# Tuning a nanobody against a Bradyrhizobium DUF6894 protein

The starting design is a 122-residue nanobody that sits across a helix and the neighbouring strands of its target, a DUF6894 domain-containing protein from Bradyrhizobium.

Target: MSRYFFHVVGGDREYRDDNGLRFDSSQDAAAHAAKIAAELAQDGDQYRGFAVVVTDEDDRELKRVFVKLTEASS

Starting nanobody: QVQLVESGGGLVQAGGSLRLSCAASGSSVSDYSMGWYRQAPGKQRELVAVIFYSTLRIYADSVEGRSTISSDNAKNTVYLQLSSLKPEDTAVYYCNAKSRDLLGDPRFIQYWGQGTQVTVSS

Predicted structure:
């Protein structure tokens, strides 16, 4: 079980996670990042082109999950 | 299930401050992505701030530098502190909780409070 951090980046903006969460694997952490990215996608297109970046405690990037455009019609 | 009750809205002068509270019951706020949204008359509801699972905080551009979202897990309450208020901040403010269960479901289950009116006079 390791601690992973979930930062959000896009354009000139960066939102850093100061706290992190513990997961058994980086795959579980990547799934959590996908949840955050999906939530951001539902808040309009202001986060278009943003990404959720998963890092370890040493700020090493492990995964990057992009915020997709608004869901396609049907 | 989680139930959400907002409070702290009211009338305030431009340049003033307010703290909105969202008291949750039924589930812990740390298990949700908790957000504040607002809707002014004739406009679409917009994100103000979100705190993801009591960790990462994100703010809309319109309130960047003038707002702070926080949680008090012991009181099961999420706060939105607004400062340097402007007349354009006038809206009904809603608390929102989004379910963690995303896998296999293209939609979040969401819970909303009743809303609290914020009115900023010039």
């Amino acid at each position: 079980m390791s601690r992973y951090f979930f930062h959000v980046v896009g354009g000139d903006r960066e939102y850093r996670d100061d706290n992190g969460l513990r997961f058994d694997s980086s795959q579980d952490a990547a799934a959590h990042a996908a949840k955050i990215a999906a939530e951001l996608a539902q808040d309009g297109d202001q986060y278009r082109g943003f990404a959720v970046v998963v890092t370890d405690e040493d700020d090493r990037e492990l995964k990057r999950v992009f915020v997709k455009l608004t869901e396609a019609s049907s | 299930q989680v139930q959400l009750v907002e409070s702290g809205g009211g009338l305030v002068q431009a340049g003033g401050s307010l703290r909105l509270s969202c008291a949750a019951s039924g589930s812990s706020v740390s298990d949700y992505s908790m957000g504040w949204y607002r809707q002014a008359p004739g406009k679409q509801r917009e994100l103000v701030a979100v705190i993801f699972y009591s960790t990462l905080r994100i703010y809309a551009d319109s309130v960047e530098g003038r707002s702070t979202i926080s949680s008090d897990n012991a009181k099961n309450t999420v706060y939105l502190q607004l400062s340097s208020l402007k007349p354009e901040d006038t809206a009904v403010y809603y608390c929102n909780a989004k379910s963690r269960d995303l896998l296999g479901d293209p939609r979040f289950i969401q819970y909303w409070g009743q809303g609290t009116q914020v009115t900023v006079s010039s």

Numbering runs sequentially along each chain, not by an antibody scheme. All structures and binding effects here are computed estimates that experiments would have to confirm.

CDR2 supplies most of the contact. Its F52 and Y53 lie against the target's helix, while T55, L56, I58 and Y59 meet the strands and a loop. Binder S33 in CDR1 and F108 in CDR3 also reach the helix. From the framework, Y37 and L47 meet target D43, and D61 forms a salt bridge with target R13.

Each variant makes one replacement in the binder and is compared with the current lead, initially the starting design.

## Y59L

Should we expect Y59L to leave binding intact, or change it? The prediction leaves it intact, and the lead stays. In CDR2, Y59 makes a backbone hydrogen bond to target Y15, whereas leucine only brushes that residue. Losing the bond has no evident cost.

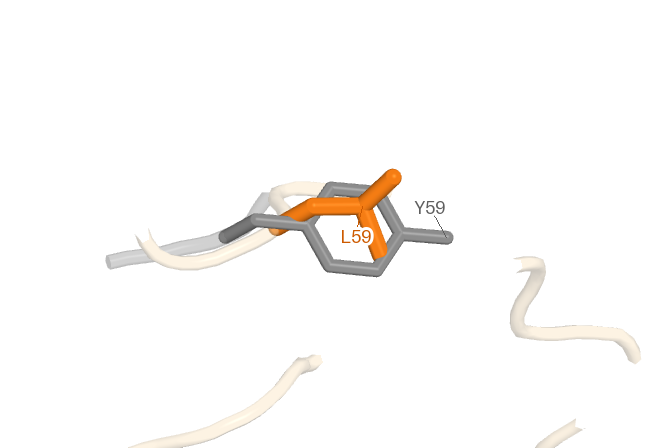
Y59L, with no target residue near enough to draw; close-ups show the old side chain in gray, the new in orange and target residues in blue. These views use one predicted model apiece and draw its polar contacts as dashes; the text goes by what most predictions agree on, which may be fewer bonds.

## S54R

Is S54R deleterious to binding? No, it is predicted to be neutral, and is not adopted. S54 in CDR2 grazes target N19, and arginine makes a backbone hydrogen bond to it. The long, charged side chain seems to find no partner of its own.

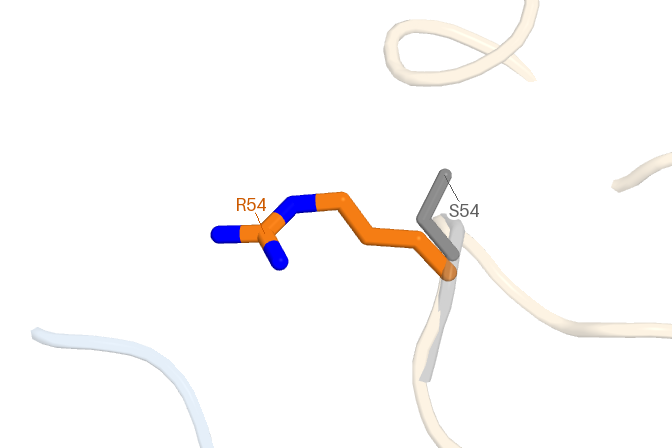
S54R, with no target residue close enough to show.

## I58Y

Would I58Y be worth keeping? No, predicted binding declines sharply. I58 in CDR2 nestles among target V8, Y15, L40 and Y47, and with tyrosine there is no reliable docking arrangement. This hydrophobic hollow between strands and helix probably lacks room for a hydroxyl-tipped ring.

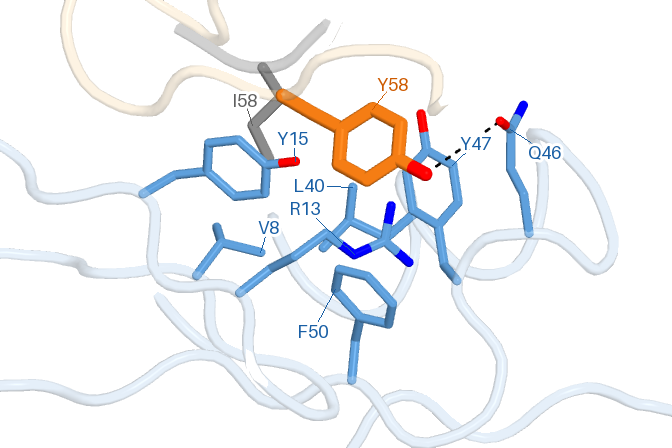
I58Y amid target residues including V8, Y15, L40 and Y47.

## S33E

Does S33E undermine what the current lead does well? Yes, severely, in the prediction. S33 in CDR1 hydrogen-bonds to target E39, but the glutamate variant cannot be placed with confidence. A longer, negative side chain would likely crowd and repel E39.

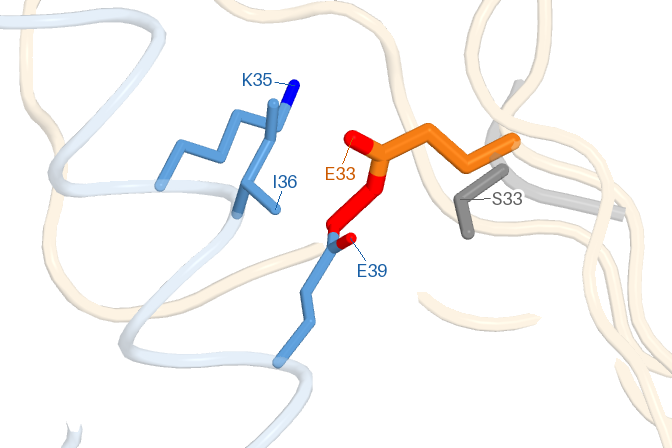
S33E beside target K35, I36 and E39.

## L56W

After L56W, how well does the nanobody bind? Far less well, by computation. L56 in CDR2 rests on target V8, Y15, R16 and D17, while tryptophan yields no dependable complex. Its double ring is probably too bulky for this spot.

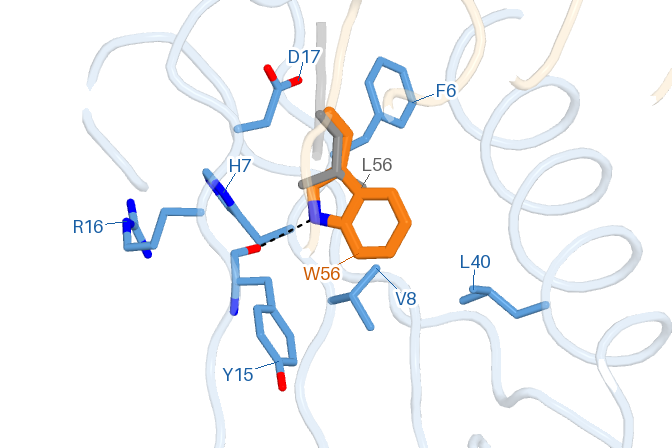
L56W with nearby target residues, including F6, V8, Y15 and D17.

## F52P

Will F52P let the binder engage the target more strongly? No, much less strongly in the model, which finds no convincing fit. F52 in CDR2 covers target I36, E39 and L40 on the helix. Proline takes away that broad hydrophobic cover and may also distort the backbone.

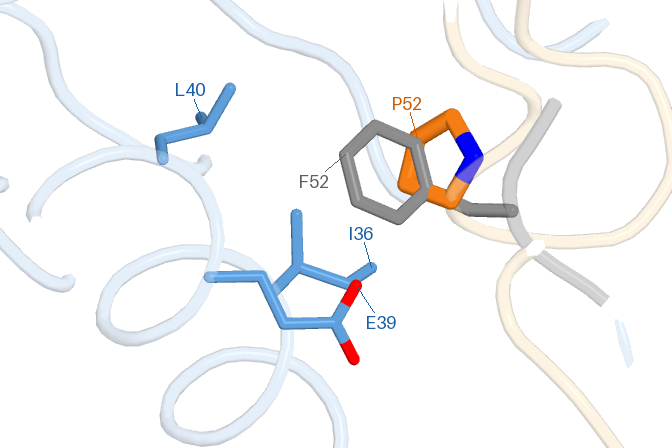
F52P laid onto the earlier design's pose, with target I36, E39 and L40.

## T55L

Should we expect T55L to preserve binding, or change it? Change it, for the worse, according to the prediction. T55 in CDR2 lies against target N19 and L21, and the leucine variant's placement is uncertain. This partly polar edge may prefer a smaller, more polar side chain.

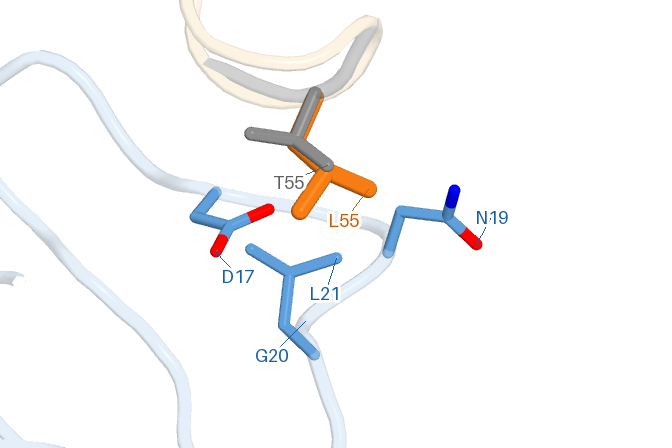
T55L laid onto the earlier design's pose, with target D17, N19, G20 and L21.

## F52R

Is F52R deleterious to binding? Yes, it is predicted to be highly deleterious. The phenylalanine's contacts with target I36, E39 and L40 give way to a complex with no trustworthy geometry. Arginine could in principle pair with E39, but like proline it probably covers the hydrophobic I36 and L40 poorly.

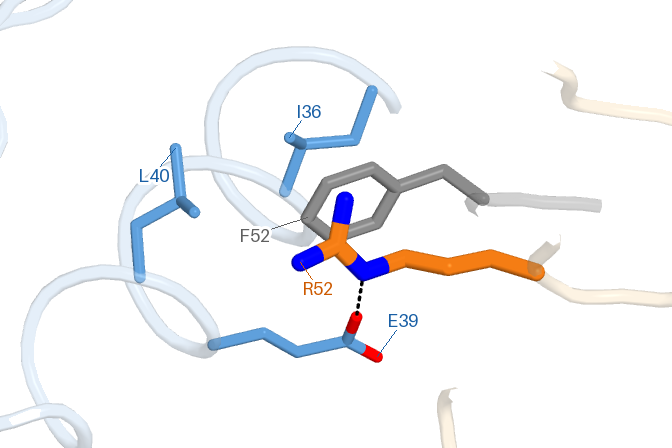
F52R facing target I36, E39 and L40.

## F108L

Would F108L be worth keeping? Yes, predicted binding improves greatly, and this variant becomes the current lead. F108 in CDR3 presses on target A38, E39 and Q42, whereas leucine only skims E39 and Q42. Elsewhere, binder R100 gains contact with target K35 and binder T55 with target D17, while binder F52 loses E39. Removing the ring may let the loops settle better against the target.

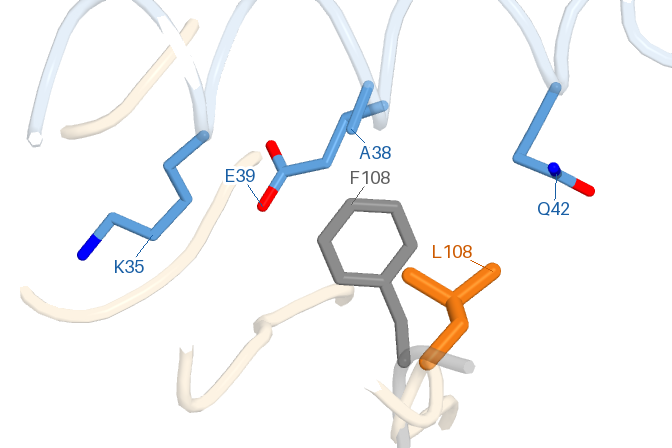
F108L alongside target K35, A38, E39 and Q42.

## R57W

Does R57W undermine what the current lead does well? Yes, predicted binding falls, so it is dropped. R57 in CDR2 hardly meets target Y15, and tryptophan makes only glancing contact with Y15 and N19. Binder T55 loses its contact with target D17, suggesting that the ring disturbs the loop without adding useful packing.

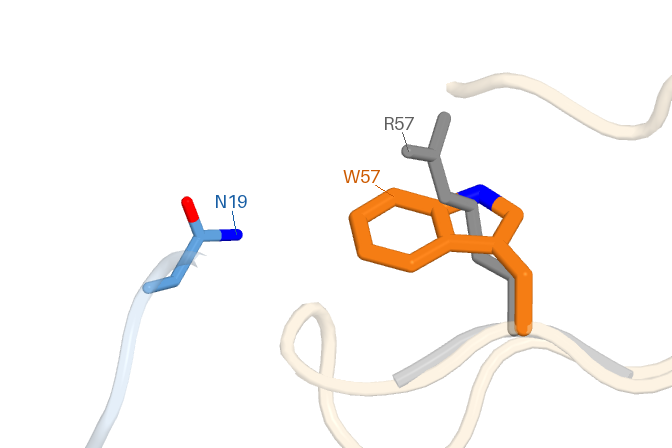
R57W near target N19.

## Y59W

After Y59W, how well does the nanobody bind? Probably better, the prediction says, and the replacement joins F108L in the current lead. Y59 had come to touch target Y15 and Y47 only lightly. Tryptophan both lies against Y15 and makes the backbone hydrogen bond to it.

The larger ring may steady this strand contact in a way neither tyrosine nor leucine does. The gain comes even though binder T55 loses target D17 and binder I58 loses target V8 and L40.

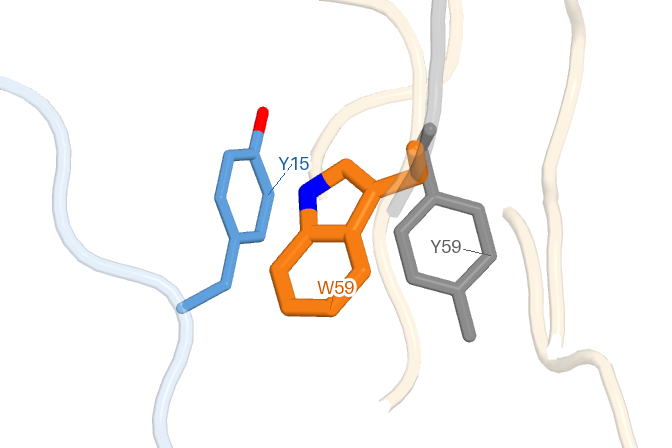
Y59W next to target Y15.

## L102Q

Will L102Q let the binder engage the target more strongly? No, about as strongly in the model, so the lead is unchanged. L102 in CDR3 leans on target A34 and K35, while glutamine keeps no lasting contact. That hydrophobic touch appears dispensable.

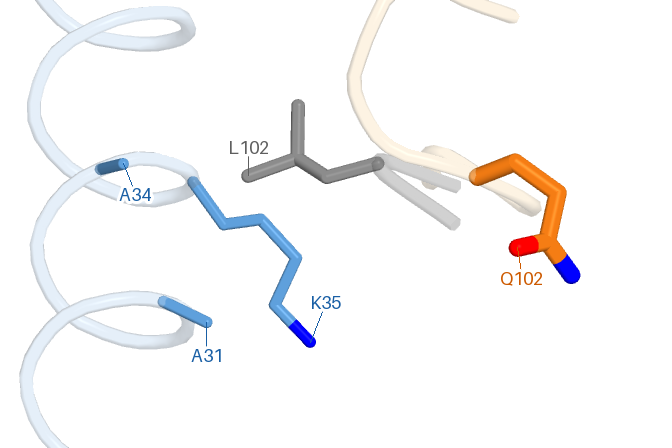
L102Q with target A31, A34 and K35.

## S99P

Should we expect S99P to leave binding intact, or change it? Change it, for the worse, by computation. S99 in CDR3 just reaches target E39, and proline has no consistent partner. Binder Y53 loses packing against target K35 and E39, and binder R100 loses target A38, although binder F52 and I58 regain contacts. Proline's rigid backbone may shift how the loops meet the helix.

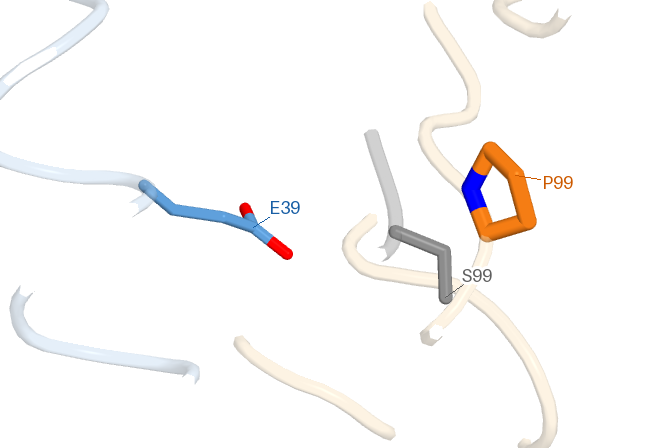
S99P near target E39.

## L108N

Is L108N deleterious to binding? No, it is predicted to be neutral, and leucine stays. L108 now rests against target Q42; asparagine does likewise and adds a hydrogen bond. Since the two fare alike, the earlier gain probably owes more to shedding phenylalanine's bulk than to leucine's hydrophobicity.

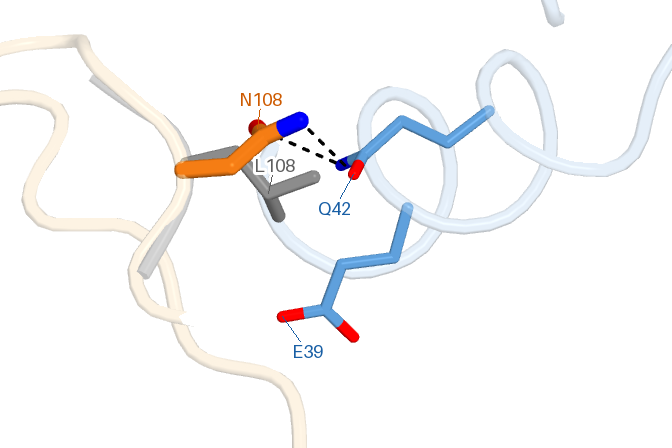
L108N beside target E39 and Q42.

## Y53H

Would Y53H be worth keeping? No, predicted binding declines steeply. Y53 in CDR2 spans target H32, K35, I36 and E39 and hydrogen-bonds to E39. Histidine retains only H32, and binder L102 loses target A34 and K35, though binder F52 regains E39. Tyrosine's reach and hydroxyl seem to anchor this stretch of helix.

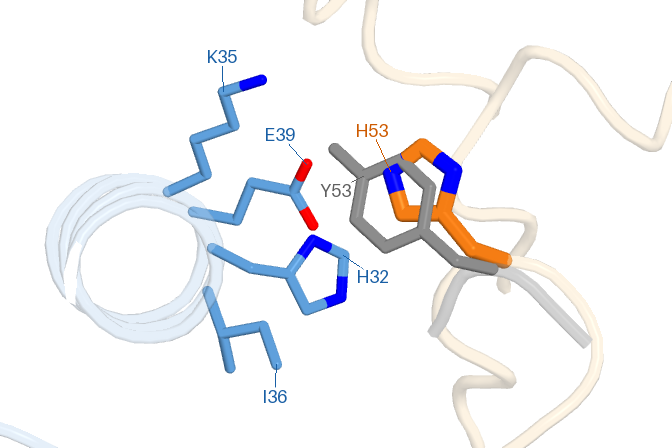
Y53H against target H32, K35, I36 and E39.

## F52H

Does F52H undermine what the current lead does well? Yes, the predicted loss is large. F52 here covers target I36 and L40; histidine keeps I36 and hydrogen-bonds to E39 but gives up L40. Binder L47 also loses target D43, while binder I58 regains V8 and L40. As with proline and arginine, the likely cost is poorer hydrophobic cover, which the new bond does not repay.

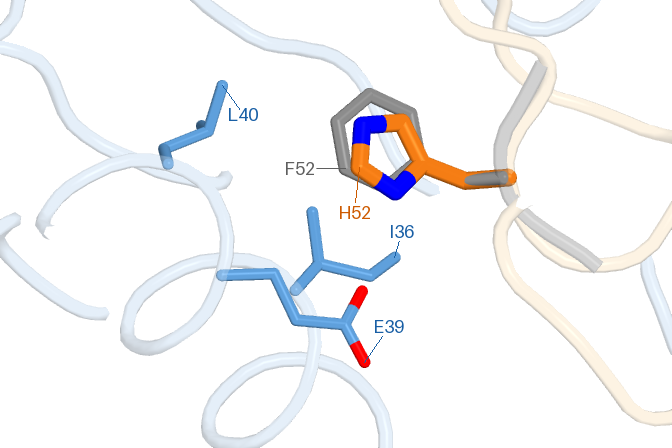
F52H with target I36, E39 and L40.

## L56V

After L56V, how well does the nanobody bind? Better, in the prediction, and it is carried into the current lead. Valine keeps leucine's contacts with target V8, Y15 and D17 and trades R16 for F6. Binder T55 recovers target D17 and binder I58 recovers V8, while binder L108 loses Q42. Taken with the tryptophan result, this suggests that a compact hydrophobic side chain seats CDR2 more snugly.

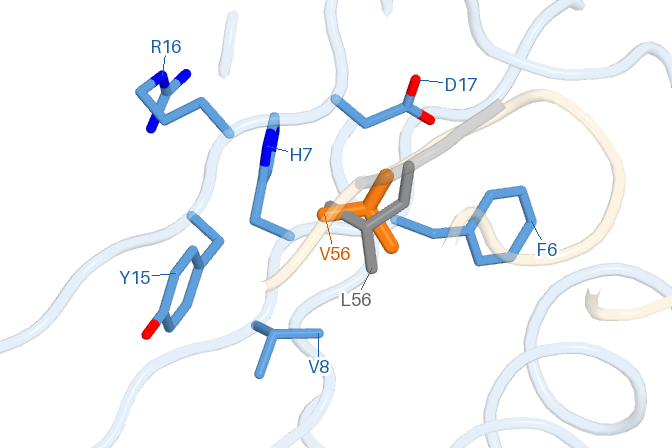
L56V among target residues including F6, V8, Y15 and D17.

## R57K

Will R57K let the binder engage the target more strongly? No, about as strongly by computation, so arginine stays. Both make only faint contact with target Y15. Unlike tryptophan, lysine preserves a flexible, positive side chain, which may be why it is tolerated.

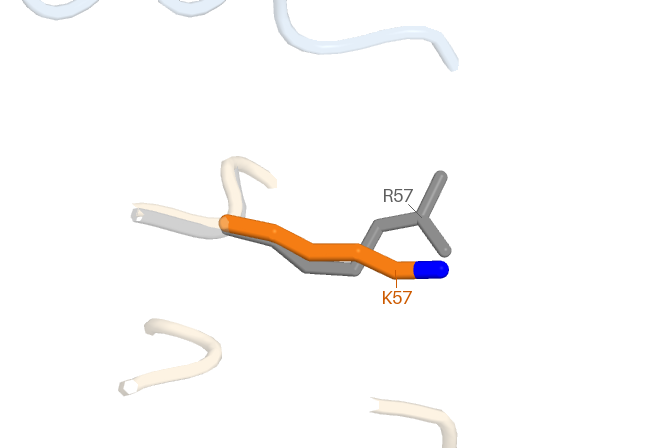
R57K, with no target residue within drawing range.

## The resulting design

The overall best carries L56V + Y59W + F108L. Its modelled interface is confident, and it is predicted to bind far better than the start.

Final nanobody: QVQLVESGGGLVQAGGSLRLSCAASGSSVSDYSMGWYRQAPGKQRELVAVIFYSTVRIWADSVEGRSTISSDNAKNTVYLQLSSLKPEDTAVYYCNAKSRDLLGDPRLIQYWGQGTQVTVSS

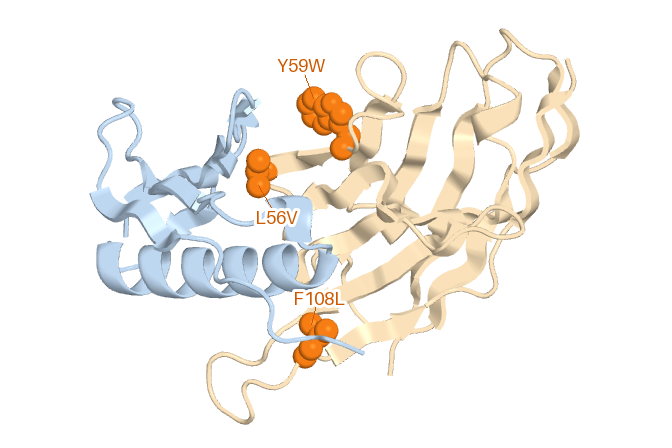
The whole final complex, with the target in pale blue, the binder in pale orange and side chains that differ from the start as orange spheres.

## What this target wants from a binder

Along the target's helix, the predictions favor phenylalanine at binder position 52 over the hydrophobic patch at I36, with Y53 and the small S33 hydrogen-bonding to target E39. At binder position 108 they favor something smaller than phenylalanine, whether leucine or asparagine.

On the strands, they favor compact hydrophobic side chains, V56 and I58, against target V8 and Y15, along with tryptophan at 59 beside Y15 and threonine at 55 by the loop. In the final model, binder D61 and E64 form salt bridges with target R13, and binder Y37, L47 and K98 meet target D43, though no variant tests these.

The predictions disfavor large rings at binder positions 56, 57 and 58, glutamate at 33, leucine at 55, histidine at 53, proline at 99, and proline or polar side chains at 52. Positions 54 and 102 look more forgiving. Overall, modelled binding rewards a side chain that fits its site more consistently than one that simply adds a hydrogen bond.